# Designing an antibody Fv against a plasmid stabilization system protein

The target is a plasmid stabilization system protein from Oscillospiraceae.

Target sequence: MDYRIRYLPVSRQNLDDILKYFSGFYPGTLLRFVMDQRQCIDNLRTQPLMYSVYADFPVYRHIPVGDYIVFYVVNESNRTVEIHRILNGKQNVQSILDKDIV

Starting Fv, each chain numbered sequentially: VH: EVQLVESGGGLVQPGGSLRLSCAASGFTYDKKNNHWVRQAPGKGLEWVAYINLINGAKYYADSVKGRFTISADTSKNTAYLQMNSLRAEDTAVYYCARLEVQFDYDDNDFTFKTYWGQGTLVTVSS VL: DIQMTQSPSSLSASVGDRVTITCRASQSIDYLLAWYQQKPGKAPKLLIYSISSDQSGVPSRFSGSRSGTDFTLTISSLQPEDFATYYCQQLVSFPWTFGQGTKVEIK

All structures and outcomes here are computed predictions, plausible but untested by experiment.

## Heavy-chain CDR-H3 and its neighbours

The first mutant has tryptophan in place of heavy-chain Phe103 and phenylalanine in place of heavy-chain Tyr105. Phe103 rests on target Tyr7, Leu15 and Val34, while Tyr105 lies across Tyr7, Arg12, Leu15 and Asp16, hydrogen bonding to Asp16 and the Arg12 backbone. The mutant is predicted to bind more tightly and becomes the template for further mutations.

Trp103 keeps target Leu15 and Val34 and reaches Gln37 and Arg38. Phe105 retains the tyrosine's packing without its hydrogen bonds. The larger indole probably covers more of the helical surface, though either mutation could account for the gain.

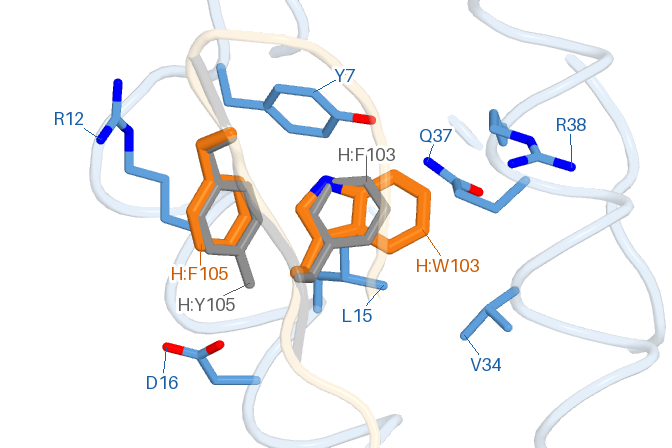
Tryptophan in place of heavy-chain Phe103 and phenylalanine in place of Tyr105, with old side chains gray, new ones orange, and target residues, including Tyr7, Leu15 and Val34, blue. Dashes in these pictures mark polar contacts in a single prediction; the text follows the consensus of the predictions, so the two can differ.

Next come asparagine in place of heavy-chain Lys32, which grazes target Ser23 from CDR-H1, and tryptophan in place of heavy-chain Asp106, which forms a salt bridge with target Arg12. The modelled interaction gets weaker. Asn32 hydrogen bonds to Ser23, but Trp106 finds no lasting partner, so the lost charge pair may outweigh the new bond.

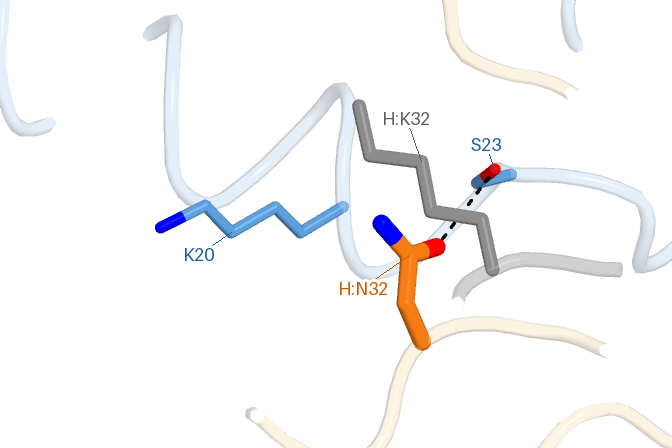
Asparagine in place of heavy-chain Lys32, beside target Lys20 and Ser23.

Heavy-chain Asn108 hydrogen bonds to target Tyr7, Asp42 and the Arg38 backbone while lying against Tyr7 and Ile41. Tyrosine in place of Asn108 is paired with tryptophan in place of light-chain Tyr31, which touches target Met35. Predicted binding is much weaker. Trp31 keeps Met35 and adds Gln39, but Tyr108 only brushes target Arg45. The ring is probably too large for the polar niche that the amide occupies.

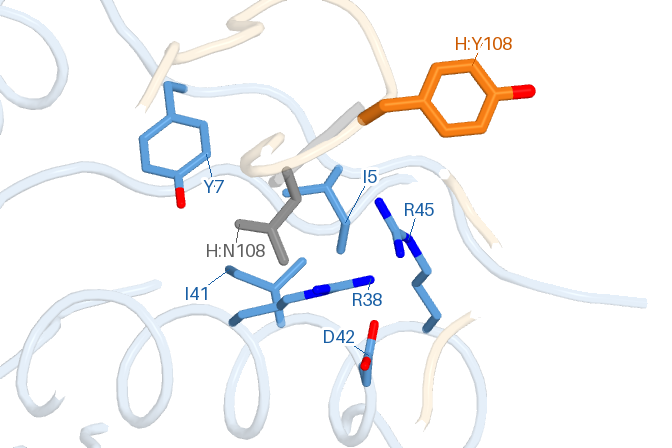
Tyrosine in place of heavy-chain Asn108, with target Tyr7, Arg38, Ile41, Asp42 and Arg45.

Another mutant puts histidine in place of both heavy-chain Phe105, which covers the target patch around Tyr7 and Leu15, and heavy-chain Asp109, which pairs with target Arg38. It is predicted to bind much more weakly. His105 merely skims target Arg12 and Asp16, and His109 holds no stable contact. Losing hydrophobic packing and a salt bridge together is the likely cost.

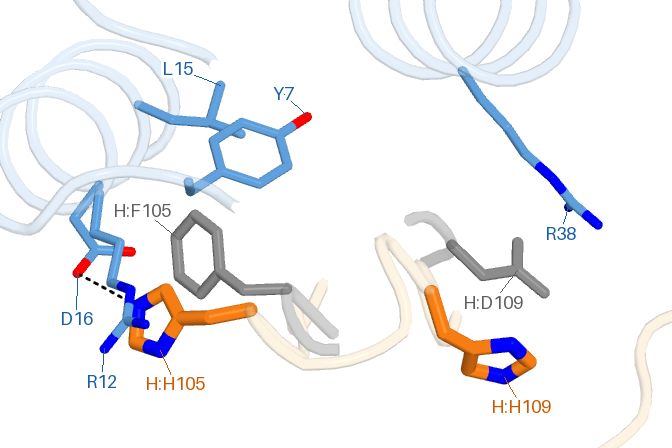
Histidine in place of heavy-chain Phe105 and Asp109, with target Tyr7, Arg12, Leu15, Asp16 and Arg38.

Leucine in place of heavy-chain Phe105, on that same patch, comes with valine in place of heavy-chain Ile54, a CDR-H2 residue leaning on target Lys20. The modelled interaction weakens sharply. Leu105 reaches target Tyr7 and Arg12 but not Leu15 or Asp16, and Val54 scarcely meets Lys20. Both side chains remain hydrophobic, which suggests that size and shape matter too.

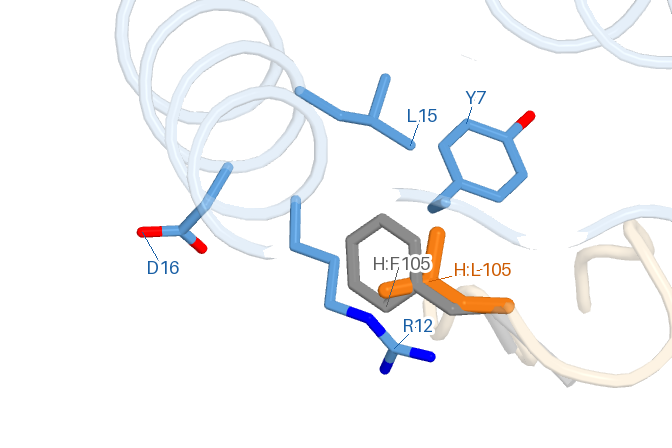
Leucine in place of heavy-chain Phe105, with target Tyr7, Arg12, Leu15 and Asp16.

Heavy-chain Trp103 spans target Leu15, Val34, Gln37 and Arg38, and light-chain Ser50 sits against target Met35. With glutamate in place of Trp103 and leucine in place of Ser50, the Fv is predicted to bind more weakly. Leu50 still meets Met35. Glu103 touches target Leu19 but abandons the indole's contacts and lies near Asp16, where the like charges probably repel.

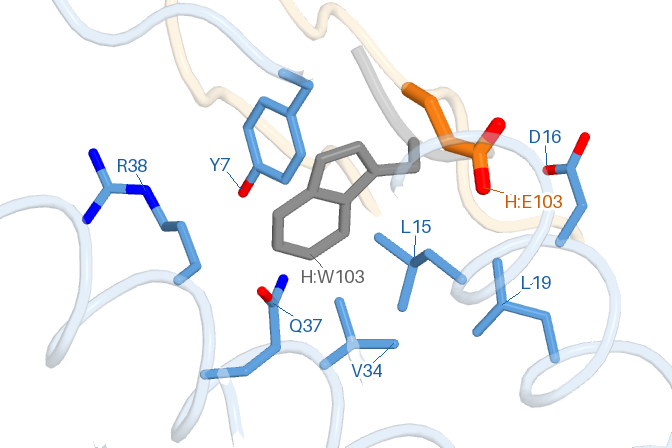
Glutamate in place of heavy-chain Trp103, with target Leu15, Asp16, Leu19 and Val34.

The next mutant has phenylalanine in place of heavy-chain Asn108, the hydrogen-bonding partner of target Tyr7, Arg38 and Asp42, and glycine in place of light-chain Ser50, against target Met35. The computed interaction becomes much weaker. Phe108 settles against target Ile5, Tyr7 and Ile41, Gly50 hardly reaches Met35, and heavy-chain Asp106 loses its salt bridge. As with tyrosine, a ring seems a poor substitute for the amide's hydrogen bonds, even when it finds somewhere to pack.

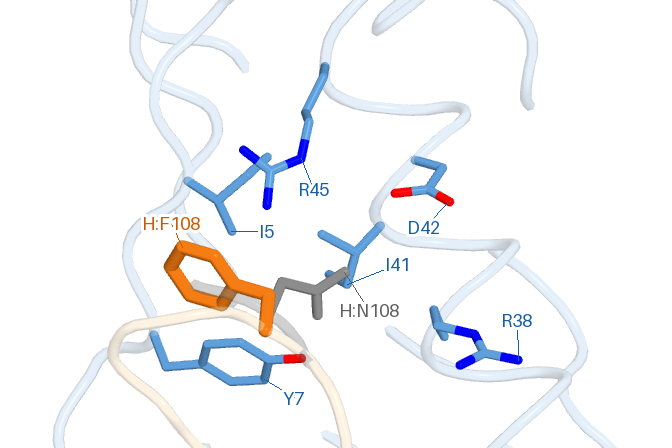
Phenylalanine in place of heavy-chain Asn108, with target Ile5, Tyr7, Ile41 and Asp42.

## Light-chain CDR-L3 and the heavy-chain loops

In CDR-L3, light-chain Val92 grazes target Tyr26 and light-chain Phe94 rests on it. Aspartate in place of Val92 and leucine in place of Phe94 leave predicted binding about the same, and the template is kept. Asp92 gains a salt bridge to target Arg32, while Leu94 maintains the Tyr26 contact. The charge pair may earn little in competition with water, or the mutations may offset each other.

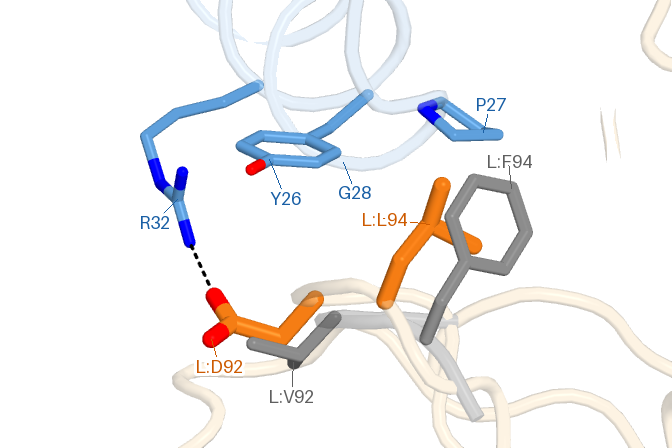
Aspartate in place of light-chain Val92 and leucine in place of Phe94, with target Tyr26 and Arg32.

Lysine in place of heavy-chain Ile54, which contacts target Lys20, is now combined with leucine in place of heavy-chain Phe105, the ring over target Tyr7 and Leu15. This mutant is predicted to bind far more weakly. Its placement on the target is too uncertain for contacts to be read. Repulsion from Lys20 and loss of the ring's packing are plausible, but remain guesses.

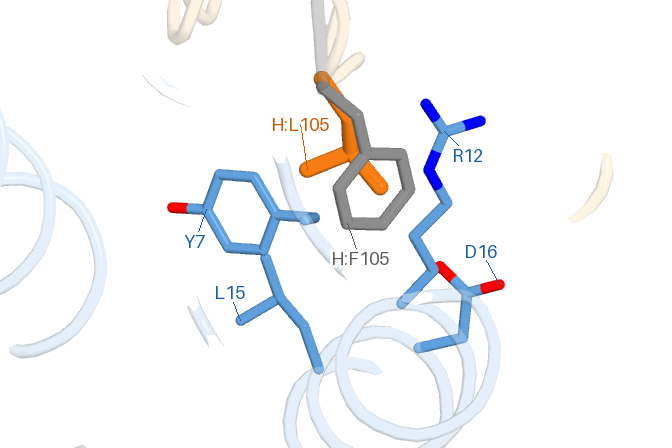
Leucine in place of heavy-chain Phe105, shown with target Tyr7, Arg12, Leu15 and Asp16.

Threonine goes in place of both light-chain Val92 and Ser93, each in glancing contact with target Tyr26. The modelled interaction gets weaker. Thr92 still skims Tyr26, Thr93 has no consistent contact, and light-chain Ser50 loses target Met35, although the heavy chain gains contacts with target Phe25 and Pro27. These small shifts do not clearly explain the result.

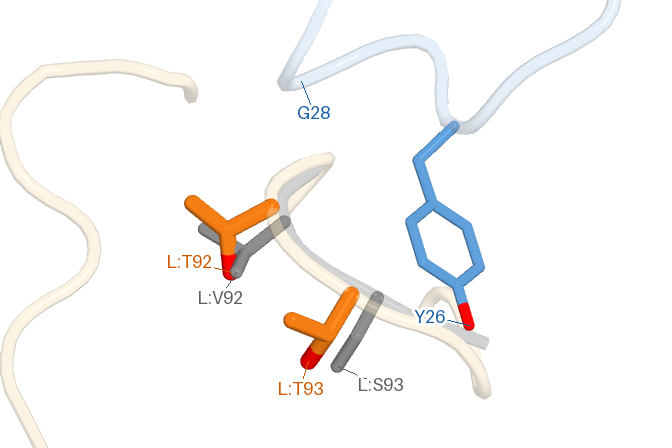
Threonine in place of light-chain Val92 and Ser93, near target Tyr26 and Gly28.

## Heavy-chain CDR-H1 and the surrounding loops

Valine in place of heavy-chain Lys31 is a single mutation, at a residue with no persistent target contact. The mutant is predicted to bind more tightly and becomes the template. Val31 only brushes target Ser23, but heavy-chain Tyr29 now packs against and hydrogen bonds to target Asp16, and the heavy-chain Lys32 backbone bonds to Ser23. The benefit looks indirect, with the branched side chain perhaps favouring a loop shape that presents its neighbours better.

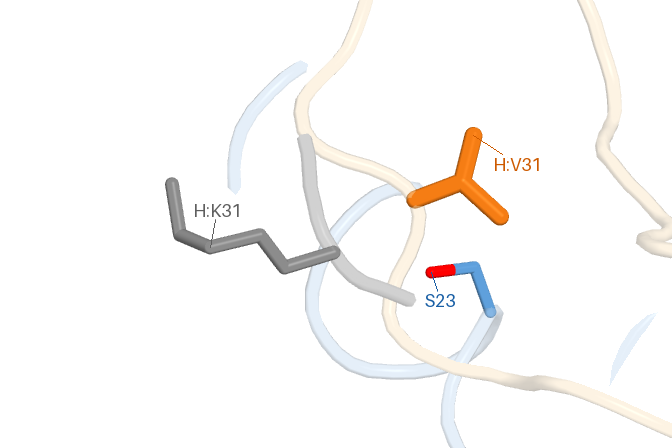
Valine in place of heavy-chain Lys31 near target Ser23, with the old binder laid onto the new pose.

On this template come arginine in place of heavy-chain Asp30, which lies against target Lys20, and tyrosine in place of heavy-chain Leu99, which meets target Pro27 from CDR-H3. The modelled interaction gets stronger, and both mutations join the template.

Arg30 keeps Lys20, forms a salt bridge with target Asp16 and bonds through its backbone to Ser23, while heavy-chain Tyr29 and Phe105 give up Asp16. Tyr99 covers target Pro27 and Leu30 and hydrogen bonds to the Phe25 backbone. Both longer side chains appear to reach new, complementary partners, so neither can take sole credit.

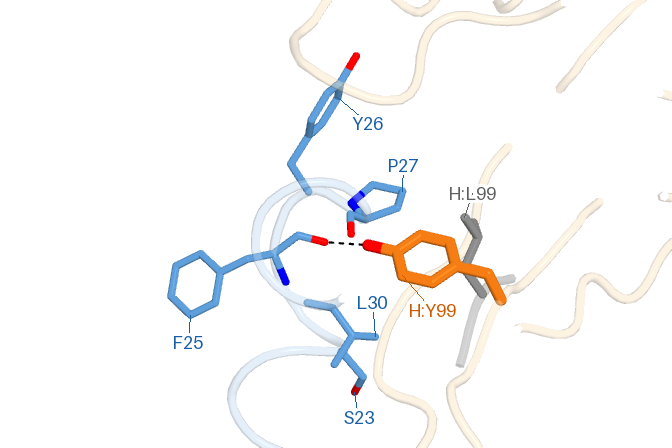
Tyrosine in place of heavy-chain Leu99, with target Phe25, Pro27 and Leu30.

Heavy-chain Asn33 hydrogen bonds to the target Ser23 backbone, and heavy-chain Phe105 now covers target Tyr7, Arg12 and Leu15. With histidine in place of Asn33 and glutamate in place of Phe105, predicted binding is much weaker. Glu105 pairs with Arg12, but the Fv shifts, His33 has no regular partner, and heavy-chain Arg30 loses target Asp16. The new salt bridge apparently cannot repay the lost packing and polar contacts.

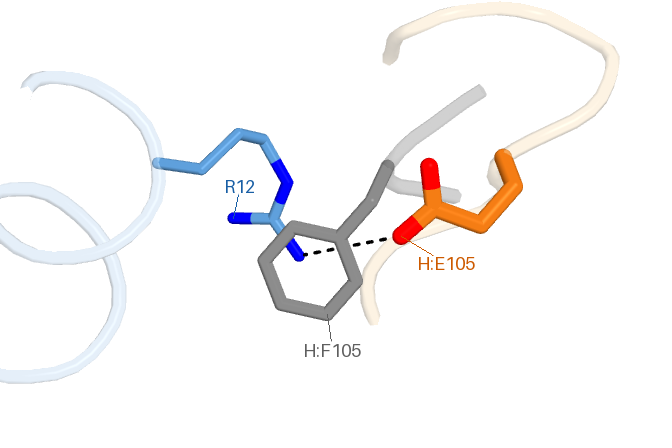
Glutamate in place of heavy-chain Phe105 near target Arg12, with the old binder laid onto the new pose.

Phenylalanine in place of heavy-chain Tyr50, which hydrogen bonds to the target Gly24 backbone, accompanies asparagine in place of heavy-chain Asp106, which in this template only grazes target Arg12. The modelled interaction is essentially unchanged, and the template stays. Phe50 lightly touches target Gly24 and Phe25, and Asn106 still grazes Arg12. Neither the hydroxyl nor the charge seems essential in this setting.

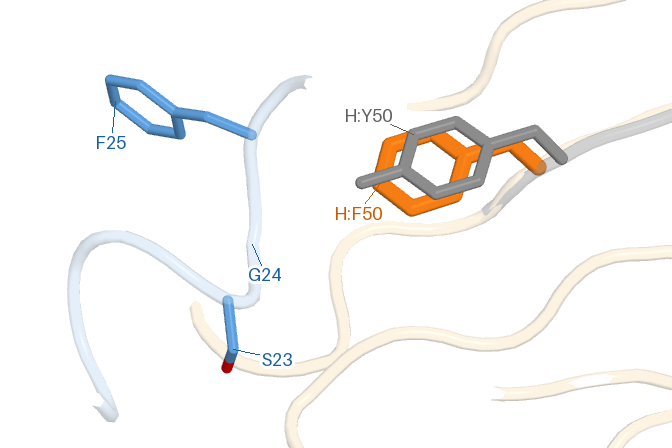
Phenylalanine in place of heavy-chain Tyr50, with target Ser23, Gly24 and Phe25.

Heavy-chain Lys32 leans on target Lys20 and bonds through its backbone to Ser23. With glycine in place of Lys32, the Fv is predicted to bind about as tightly, and the mutation is not carried forward. Gly32 preserves the backbone bond, which may be what matters at this position. Heavy-chain Arg30 loses its salt bridge and its bond to Ser23, hinting that these are not indispensable.

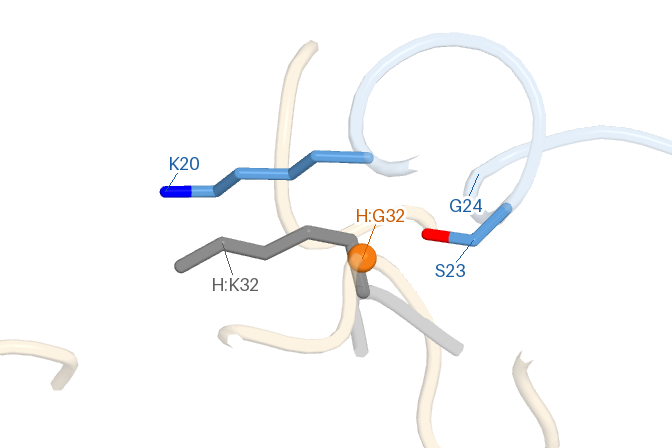
Glycine in place of heavy-chain Lys32, with target Lys20, Ser23 and Gly24.

Leucine in place of heavy-chain Arg30, which engages target Asp16, Lys20 and Ser23, is paired with glutamine in place of light-chain Leu32, which nestles against target Gly28, Leu31 and Arg32. The mutant is predicted to bind more weakly. Leu30 retains only Lys20, and Gln32 sits loosely over the old leucine site. Lost polar contacts, poorer hydrophobic packing or both could be responsible.

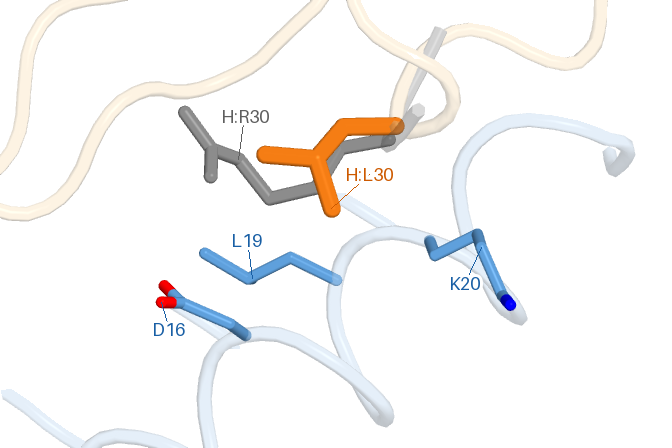
Leucine in place of heavy-chain Arg30, with target Asp16, Leu19 and Lys20.

## The interface as a whole

The best design carries heavy-chain Arg30, Val31, Tyr99, Trp103 and Phe105 with the original light chain, and is predicted to bind much more tightly than the starting Fv.

Final sequence: VH: EVQLVESGGGLVQPGGSLRLSCAASGFTYRVKNNHWVRQAPGKGLEWVAYINLINGAKYYADSVKGRFTISADTSKNTAYLQMNSLRAEDTAVYYCARYEVQWDFDDNDFTFKTYWGQGTLVTVSS VL: DIQMTQSPSSLSASVGDRVTITCRASQSIDYLLAWYQQKPGKAPKLLIYSISSDQSGVPSRFSGSRSGTDFTLTISSLQPEDFATYYCQQLVSFPWTFGQGTKVEIK

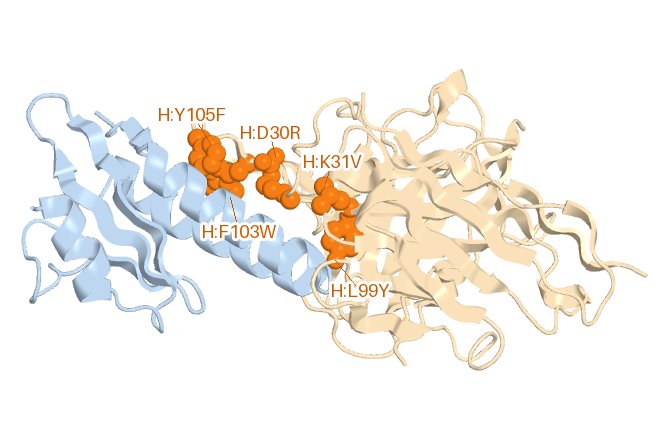
The final complex, with the target pale blue, the binder pale orange and side chains that differ from the start as orange spheres.

The predictions favour an aromatic CDR-H3 spread over the target's helices. That means heavy-chain tryptophan at 103 against target Leu15 and Val34, phenylalanine at 105 against Tyr7 and Leu15, and tyrosine at 99 against Pro27 and Leu30. Heavy-chain Phe110 and Phe112, never varied, extend this surface to target Met35 and Leu31.

Beside the rings, the predictions favour a small hydrogen-bonding amide at heavy-chain 108, an acid at heavy-chain 109 facing target Arg38, and leucine at light-chain 32. In heavy-chain CDR-H1 they favour valine at 31, arginine at 30 and a backbone placed to meet target Ser23. Heavy-chain 32 and 50 and light-chain 94 appear more tolerant.

They argue against rings at heavy-chain 108, smaller or charged side chains at 105, and an acid at 103. Of the gains, only Val31 is isolated by a single mutation, so the other preferences are inferred from pairs. Across these mutants, a new salt bridge does not reliably strengthen predicted binding, and the models favour keeping the aromatic packing and Asn108's hydrogen bonds intact.